# Substitutions in a nanobody against pyridoxamine 5'-phosphate oxidase

Target, pyridoxamine 5'-phosphate oxidase from Streptomyces: MLENDAFRILDRQECLRLLAEVPVGRVVYTQQALPAVLPVDFSLDGDASVLLHTSAGSDLVRAVDGVVVAFEADEFTAATRSGWSVIVTGRASVVTDAAEHERLSRTGPRSWTPVRDGVFVRIESELVTGREITGARTTR

Starting nanobody, numbered sequentially along the chain: EVQLVESGGGLVQAGGSLRLSCAASGSIASVKYVGWYRQAPGKQRVVVASILSSGITLYSNSVKGRFTISRDNAKNTVYLQMNSLKPEDTAVYYCWLVGGSDRDYWGQGTQVTVSS

Structure prediction before any mutation:
């Protein structure tokens, strides 16, 4: 638990900027009536959405297409007890347009698994919330 | 290595149909990705349809519901069934695939001309 009072609510532009600084987040969704959390590579497609690149046969693809999900990314530094977290909430969909898929294959996220023939999942950035924790104990 | 030969192009009236074929030379057992591109006069080559290694088919918005891509692995052949053709579908159609080494292979193209 952090002992400082330096919680700052981030606006949308700050949140999107911070998301661009990290390569991995977590998708949060419902699978068989249970919460599921899956670490994923991601990138941003402009200001509008989060892009995931994953295998077409994954349980993730089947569970999230057409459904509202959450995506979270963060970065915390233990030495300074500071960092940030951002949550994107929005409708997820599998990219089915061939031209969009080709564009994303050339310019979109690189998978940690080098699979060129995967699929892209788009999470609309319908709600973006974030917090920054500015903490340090300097009594030493 | 792999050569691709398209066939089935030609002149057709609007509303008509054509079936394009793309025959690959030799075995393509490690093919990961196949697709069709088209290039209209004076324009850049753009993707029309593709089959991912998973078997998922993708289509550009301009052809969804009218075109169907398929493959016959026993014949090393990829097909594009084009229905309800429109004059704006007039283009050279290219077969394209990505082999197991991620190398791209392109056919020489087949002309499709749709008259009004």
């Amino acid at each position: 638990m952090l002992e400082n009072d330096a919680f700052r609510i981030l606006d949308r532009q700050e949140c999107l900027r911070l998301l661009a600084e990290v390569p991995v987040g977590r998708v949060v969704y419902t699978q068989q009536a249970l919460p599921a959390v899956l670490p994923v590579d991601f990138s941003l497609d402009g200001d509008a959405s989060v892009l995931l690149h994953t295998s077409a046969g994954s349980d993730l693809v089947r569970a999230v297409d057409g459904v509202v999900v959450a995506f979270e990314a963060d970065e915390f530094t233990a030495a300074t007890r500071s960092g940030w977290s951002v949550i994107v909430t929005g409708r997820a969909s599998v990219v089915t347009d061939a031209a969009e898929h080709e564009r994303l294959s050339r310019t979109g996220p690189r998978s940690w698994t080098p699979v060129r023939d995967g699929v892209f999942v788009r999470i609309e950035s319908e709600l973006v919330t974030g917090r920054e924790i500015t903490g340090a104990r300097t009594t030493r | 290595e792999v050569q691709l030969v398209e066939s089935g192009g030609g002149l057709v009236q609007a509303g008509g149909s054509l079936r394009l074929s793309c025959a690959a030379s030799g075995s393509i057992a490690s093919v990961k990705y196949v697709g069709w591109y088209r290039q209209a006069p004076g324009k850049q080559r753009v993707v029309v349809a593709s089959i991912l290694s998973s078997g998922i088919t993708l289509y550009s918005n301009s052809v969804k519901g009218r075109f169907t891509i398929s493959r016959d692995n026993a014949k090393n052949t990829v097909y594009l069934q084009m229905n309800s053709l429109k004059p704006e579908d007039t283009a050279v159609y290219y077969c394209w695939l990505v082999g197991g080494s991620d190398r791209d292979y392109w056919g020489q193209g087949t002309q499709v001309t749709v008259s009004s």

All structures and outcomes here are computed predictions, and none has been tested by experiment.

1. The starting design is the first reference. Ser54Thr alters a residue in the binder's CDR2 loop that only grazes target Ala56 and Asp117. Which word fits the variant's binding, stronger or weaker? Prediction: Weaker. The variant cannot be placed on the target with confidence, so the reference stays. Threonine's extra methyl group may be hard to accommodate here.

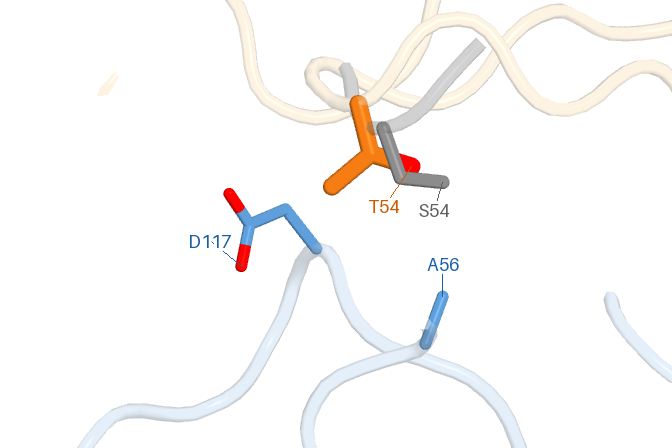
Ser54Thr, with the old side chain in gray, the new one in orange, and target Ala56 and Asp117 in blue. These views use one predicted model apiece and draw its polar contacts as dashes; the text goes by what most predictions agree on, which may be fewer bonds.

2. Binder Tyr59, in CDR2, makes a backbone-to-backbone hydrogen bond with target Ala98. If Tyr59Arg were the only difference from the reference, would binding remain the same? Prediction: No, it would decrease. No reliable binding arrangement emerges. Arginine has the same backbone groups to offer, so the old contact does not explain the loss.

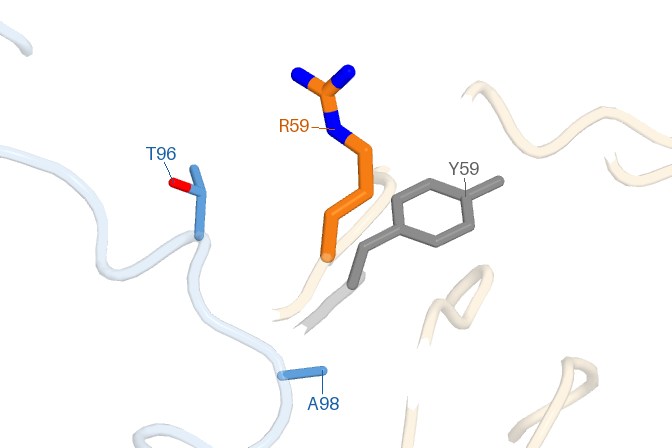
Tyr59Arg, shown with target Thr96 and Ala98.

3. Leu52Ile reshapes a CDR2 side chain that lightly brushes target His101, Gly118 and Val119. Does binding get worse or better? Prediction: Worse, most likely. The binder's position becomes uncertain. The two side chains are equal in size and both hydrophobic, which suggests that shape matters at this site.

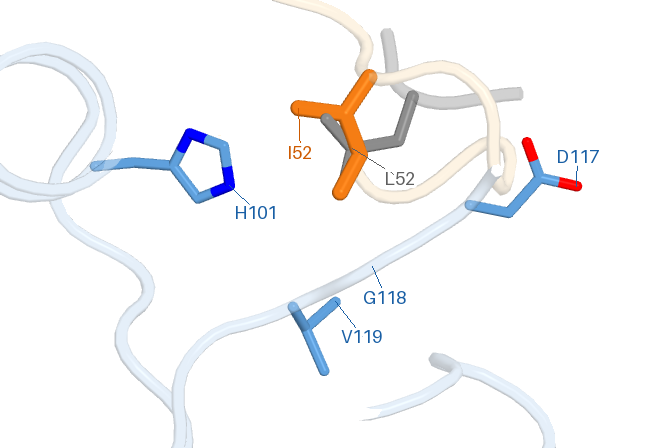
Leu52Ile, shown with target His101, Asp117, Gly118 and Val119.

4. Tyr59Trp puts a larger ring on the CDR2 residue whose backbone pairs with target Ala98. Does the variant bind more strongly? Prediction: No, it appears to bind more weakly. There is no dependable model of this complex to inspect, but an aromatic ring alone is apparently not enough to stand in for tyrosine.

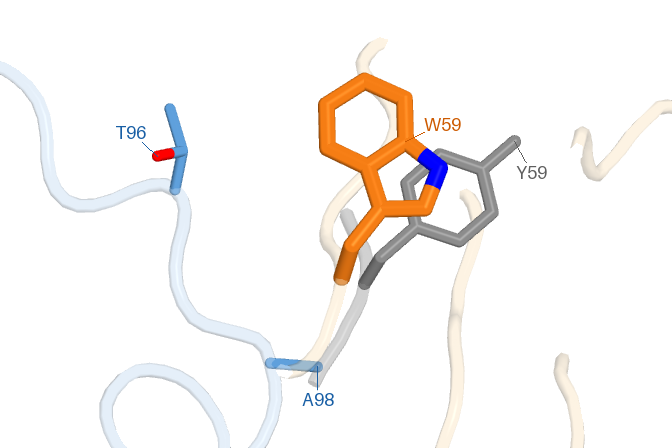
Tyr59Trp, shown with target Thr96 and Ala98.

5. This step combines Lys32Asp, a charge reversal in CDR1, with Asp104Glu, which lengthens an acidic side chain in CDR3. Neither original residue touches the target consistently. Would the variant bind less well than the reference? Prediction: Yes, less well. It settles into no clear position, and the loss cannot be assigned to either substitution alone.

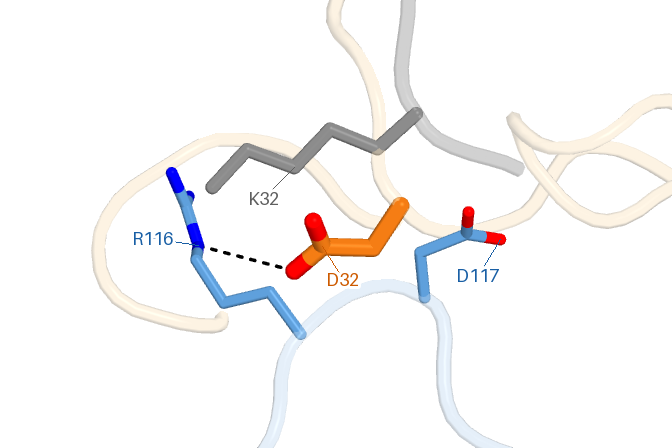
Lys32Asp, shown with target Arg116 and Asp117.

6. Leu52Arg puts a charge on the CDR2 residue that skims target His101, Gly118 and Val119, while Asp102Gln neutralizes a CDR3 residue with no lasting target contact. Is the pair a help, a hindrance, or neither? Prediction: A large hindrance. The complex is too uncertain to interpret. Long, charged arginine may suit leucine's place poorly, though the lost acid could also matter.

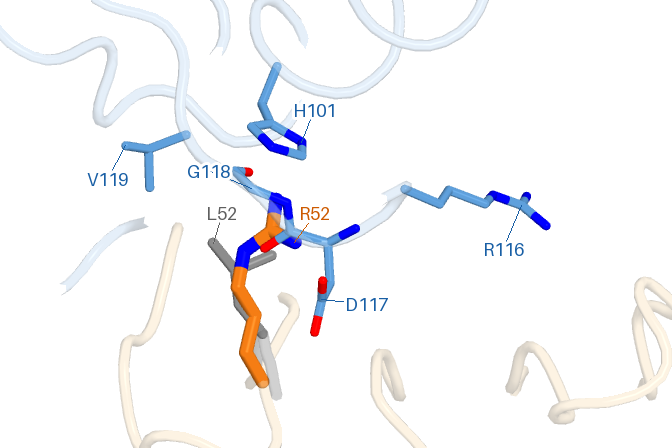
Leu52Arg, laid onto the reference's pose, with target His101, Arg116, Asp117, Gly118 and Val119.

7. Lys32Asp now comes with Ile56Phe. In the reference, still the starting design, CDR1 Lys32 has no steady partner and CDR2 Ile56 rests against target Ala56. Is binding stronger or weaker? Prediction: Stronger. Binder Asp32 forms a salt bridge with target Arg116, and Phe56 covers target Ala56, Val94 and Val119. The charge pair and the wider hydrophobic contact could each contribute, and this step does not separate them. Both substitutions enter the reference.

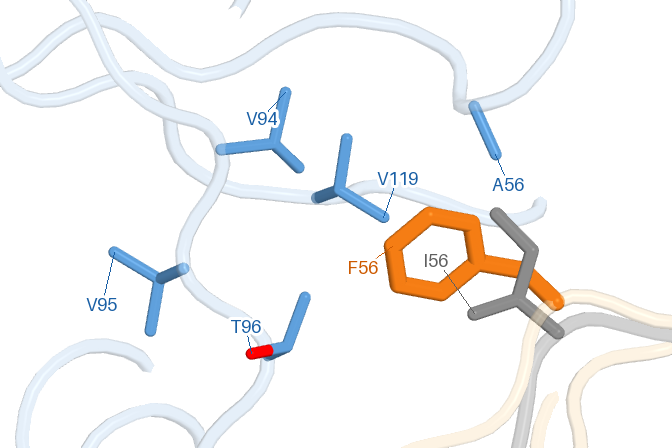
Ile56Phe, shown with target Ala56, Val94, Val95, Thr96 and Val119.

8. The backbone of binder Tyr59 now hydrogen-bonds to the backbone of target Thr96 and Ala98. With Tyr59Asn as the only change, would binding remain the same? Prediction: No, it would decrease. Asn59 keeps those bonds, so they do not account for the result. Since arginine and tryptophan also fare worse, tyrosine may help support the binder's own local structure.

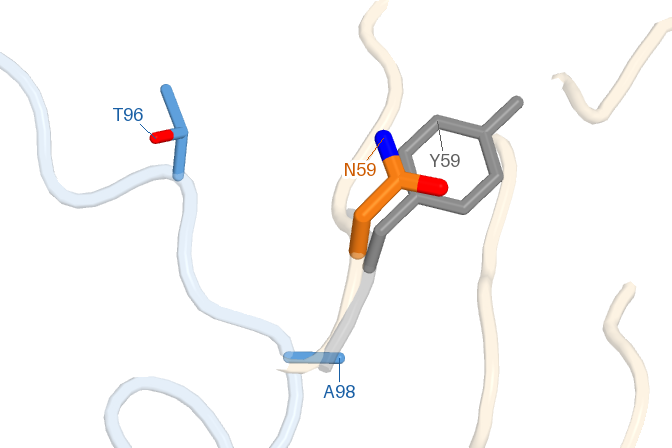
Tyr59Asn, shown with target Thr96 and Ala98.

9. Leu52Val shortens a CDR2 side chain that now lies against target Asp117. Does binding get worse or better? Prediction: Much worse, most likely. No trustworthy placement is found. Valine, like isoleucine, branches right next to the backbone, and it is also smaller, so it may combine an awkward shape with too little reach.

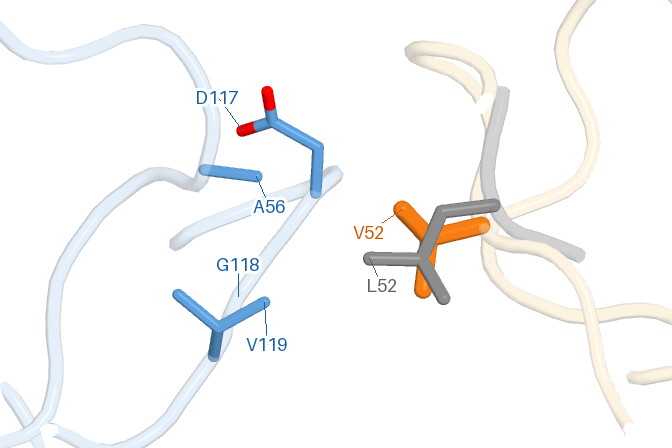
Leu52Val, shown with target Ala56, Asp117, Gly118 and Val119.

10. Tyr33Arg replaces a CDR1 residue that packs against and hydrogen-bonds to His101, on a target helix. Does the variant bind more strongly? Prediction: Yes, it appears to bind much more strongly. Arg33 lies against target Glu102 and forms a salt bridge with it, although the like-charged target Arg106 is near. Binder Trp96 also meets Glu102, and binder Asp104 pairs with Arg106. The links from binder Asp32 to target Arg116 and from binder Tyr37 to target Glu102 disappear. Better charge matching along the helix probably outweighs these losses, and Arg33 joins the reference.

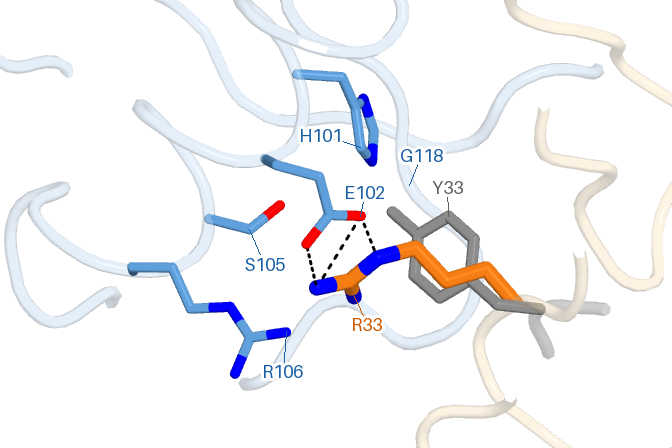
Tyr33Arg, shown with target His101, Glu102, Ser105, Arg106 and Gly118.

11. Leu58Ile moves the branch point of a CDR2 side chain that sits against target Thr96, Ala98 and His101. Would the variant bind less well than the reference? Prediction: Yes, less well. Ile58 keeps those neighbors and adds target Asp97. Binder Arg33 shifts its packing from target Glu102 to Ser105, binder Tyr37 bonds to target Arg106, and binder Phe56 leaves target Val94. These mixed changes give no clear cause, though isoleucine's shape may fit less well.

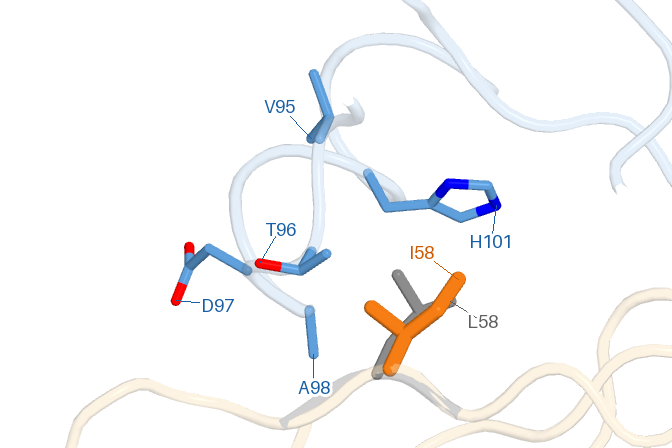
Leu58Ile, shown with target Val95, Thr96, Asp97, Ala98 and His101.

12. Leu52Phe enlarges the CDR2 residue beside target Asp117, and Asp104Ser replaces the CDR3 acid paired with target Arg106. What is the verdict: a help, a hindrance, or neither? Prediction: A hindrance. Phe52 spreads over target Ala56, His101, Asp117, Gly118 and Val119, but Ser104 has no stable partner and binder Arg33 loses its salt bridge to target Glu102. The lost charge pairs may outweigh the added packing and new framework hydrogen bonds, although neither substitution is tested alone.

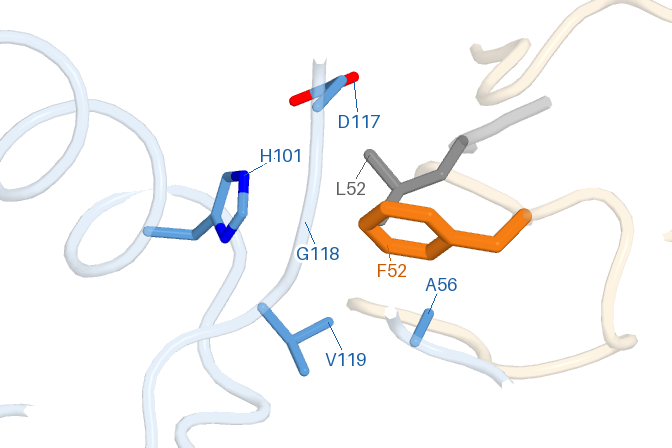
Leu52Phe, shown with target Ala56, His101, Asp117, Gly118 and Val119.

13. Thr57Ala trims a CDR2 residue that makes only glancing contact with target Thr96. Is binding stronger or weaker? Prediction: Neither; about equal. Ala57 has no consistent target contact, and the packing of binder Arg33 and Phe56 changes a little. The threonine side chain seems to contribute little, and the reference stays as it is.

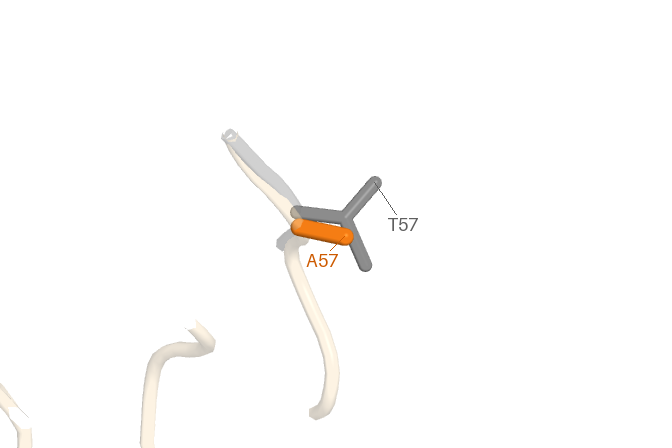
Thr57Ala, with no target residue close enough to be drawn.

14. Binder Phe56 covers target Ala56, Val94 and Val119. If Phe56Leu were the only difference, would binding remain the same? Prediction: No, it would decrease. Leu56 merely grazes Val119. Among other rearrangements, binder Tyr59 and Lys64 lose hydrogen bonds to target Thr96. The ring probably spans this hydrophobic patch better than leucine can, which supports a role for Phe56 in step 7.

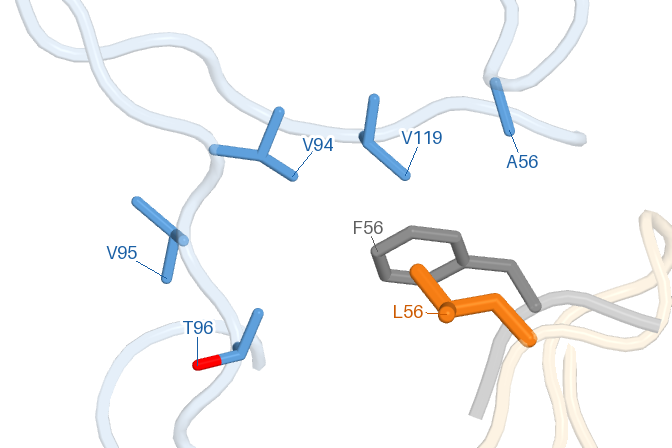
Phe56Leu, shown with target Ala56, Val94, Val95, Thr96 and Val119.

15. Leu58Phe places a ring at the CDR2 position that meets target Thr96, Ala98 and His101. Does binding get worse or better? Prediction: Better, most likely. Phe58 retains these contacts and reaches target Val119. Fuller hydrophobic packing plausibly makes up for losses elsewhere, including binder Phe56's contact with target Val94 and binder Asn61's hydrogen bond to target Asp97. Phe58 is carried forward.

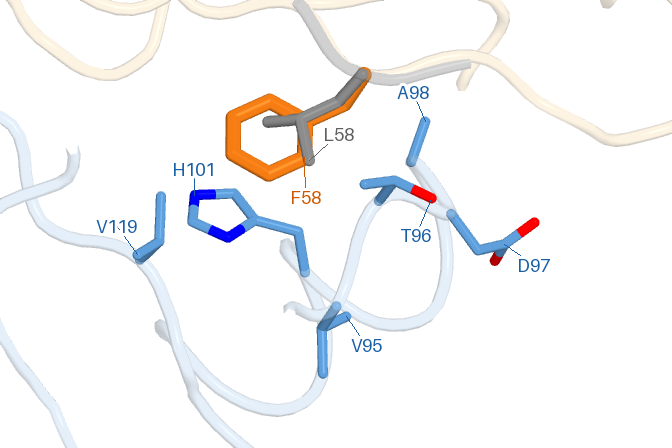
Leu58Phe, shown with target Val95, Thr96, Asp97, Ala98, His101 and Val119.

16. Arg33Glu reverses the charge of the CDR1 residue that pairs with target Glu102, touches Ser105 and lies near Arg106. Does the variant bind more strongly? Prediction: No, it appears to bind far more weakly. Glu33 hydrogen-bonds to target His101, but the binder shifts. Its Asp32 and Ser54 lose hydrogen bonds to target Asp117, and its Trp96 leaves target Glu102. Complementing Glu102 seems to matter much more here than relieving repulsion from Arg106.

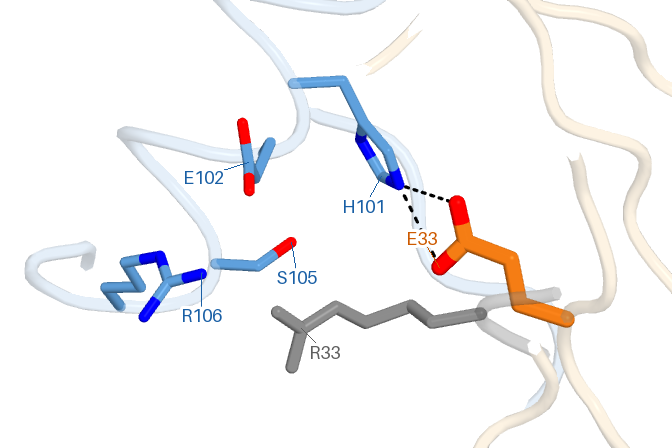
Arg33Glu, shown with target His101, Glu102, Ser105 and Arg106.

17. Phe58Tyr adds a hydroxyl to the CDR2 ring lying against target Thr96, Ala98, His101 and Val119. Would the variant bind less well than the reference? Prediction: Yes, less well. Tyr58 hydrogen-bonds to target His101 and touches Asp97 but gives up Val119, while binder Ser54 loses a hydrogen bond to target Asp117. The polar tip may steer the ring away from its hydrophobic partner.

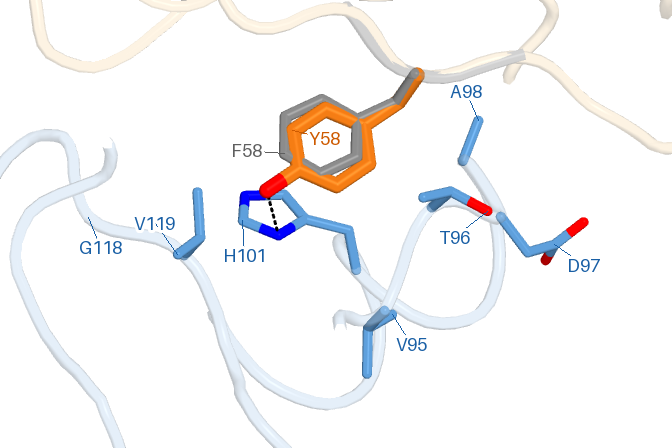
Phe58Tyr, shown with target Val95, Thr96, Asp97, Ala98, His101, Gly118 and Val119.

18. Asp104Tyr puts a neutral ring in place of the CDR3 acid that forms a salt bridge with target Arg106. Is it a help, a hindrance, or neither? Prediction: A hindrance. Tyr104 hydrogen-bonds to target Glu102 instead, binder Arg33 moves its packing from target Ser105 to Glu102, and binder Val47 loses target Ala99. The new hydrogen bond is probably a poor exchange for the charge pair.

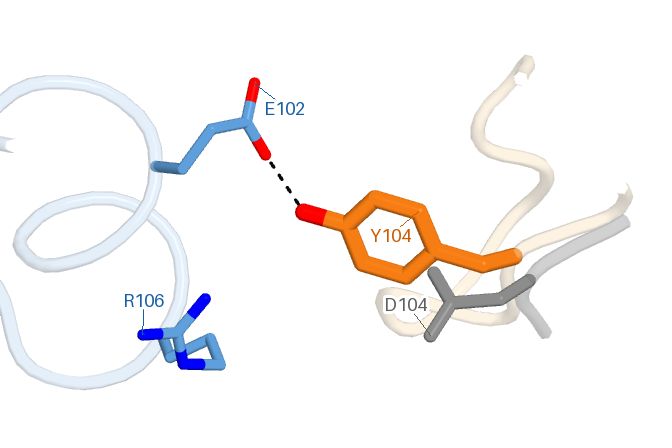
Asp104Tyr, shown with target Glu102 and Arg106.

The best design overall comes from step 15, carries Lys32Asp, Tyr33Arg, Ile56Phe and Leu58Phe, and has a confidently modelled interface. It is predicted to bind far better than the starting nanobody.

Final nanobody: EVQLVESGGGLVQAGGSLRLSCAASGSIASVDRVGWYRQAPGKQRVVVASILSSGFTFYSNSVKGRFTISRDNAKNTVYLQMNSLKPEDTAVYYCWLVGGSDRDYWGQGTQVTVSS

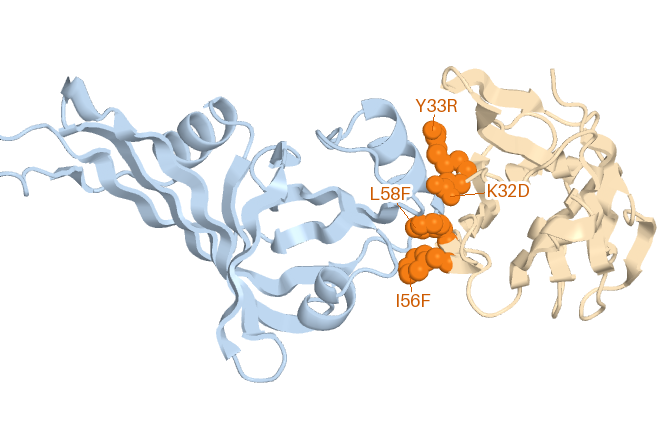
The whole final complex, with the target in pale blue, the binder in pale orange, and the side chains that differ from the start as orange spheres.

Against this target, the predictions favor matched charges along the helix and aromatic packing beside it. Binder position 33 does best with arginine facing target Glu102, and position 104 with aspartate facing target Arg106. Phenylalanine is preferred at binder positions 56 and 58, where the rings together cover target Ala56, Thr96, Ala98, His101 and Val119. Next to them, binder Tyr59 pairs its backbone with target Thr96 and Ala98. Binder Asp32, Leu52, Ser53 and Ser54 gather around target Asp117, and binder Asp102 pairs with target Arg110, although the separate contributions of Asp32, Ser53 and Asp102 are untested.

The predictions argue against an acid at binder position 33, leucine at 56, isoleucine or tyrosine at 58, and giving up the charge at 104. They favor leaving binder Leu52, Ser54 and Tyr59 alone, since even similar side chains fare worse there, whereas position 57 tolerates alanine. An added contact or hydrogen bond is not expected to help if it costs a salt bridge to the helix or the packing against target Val119.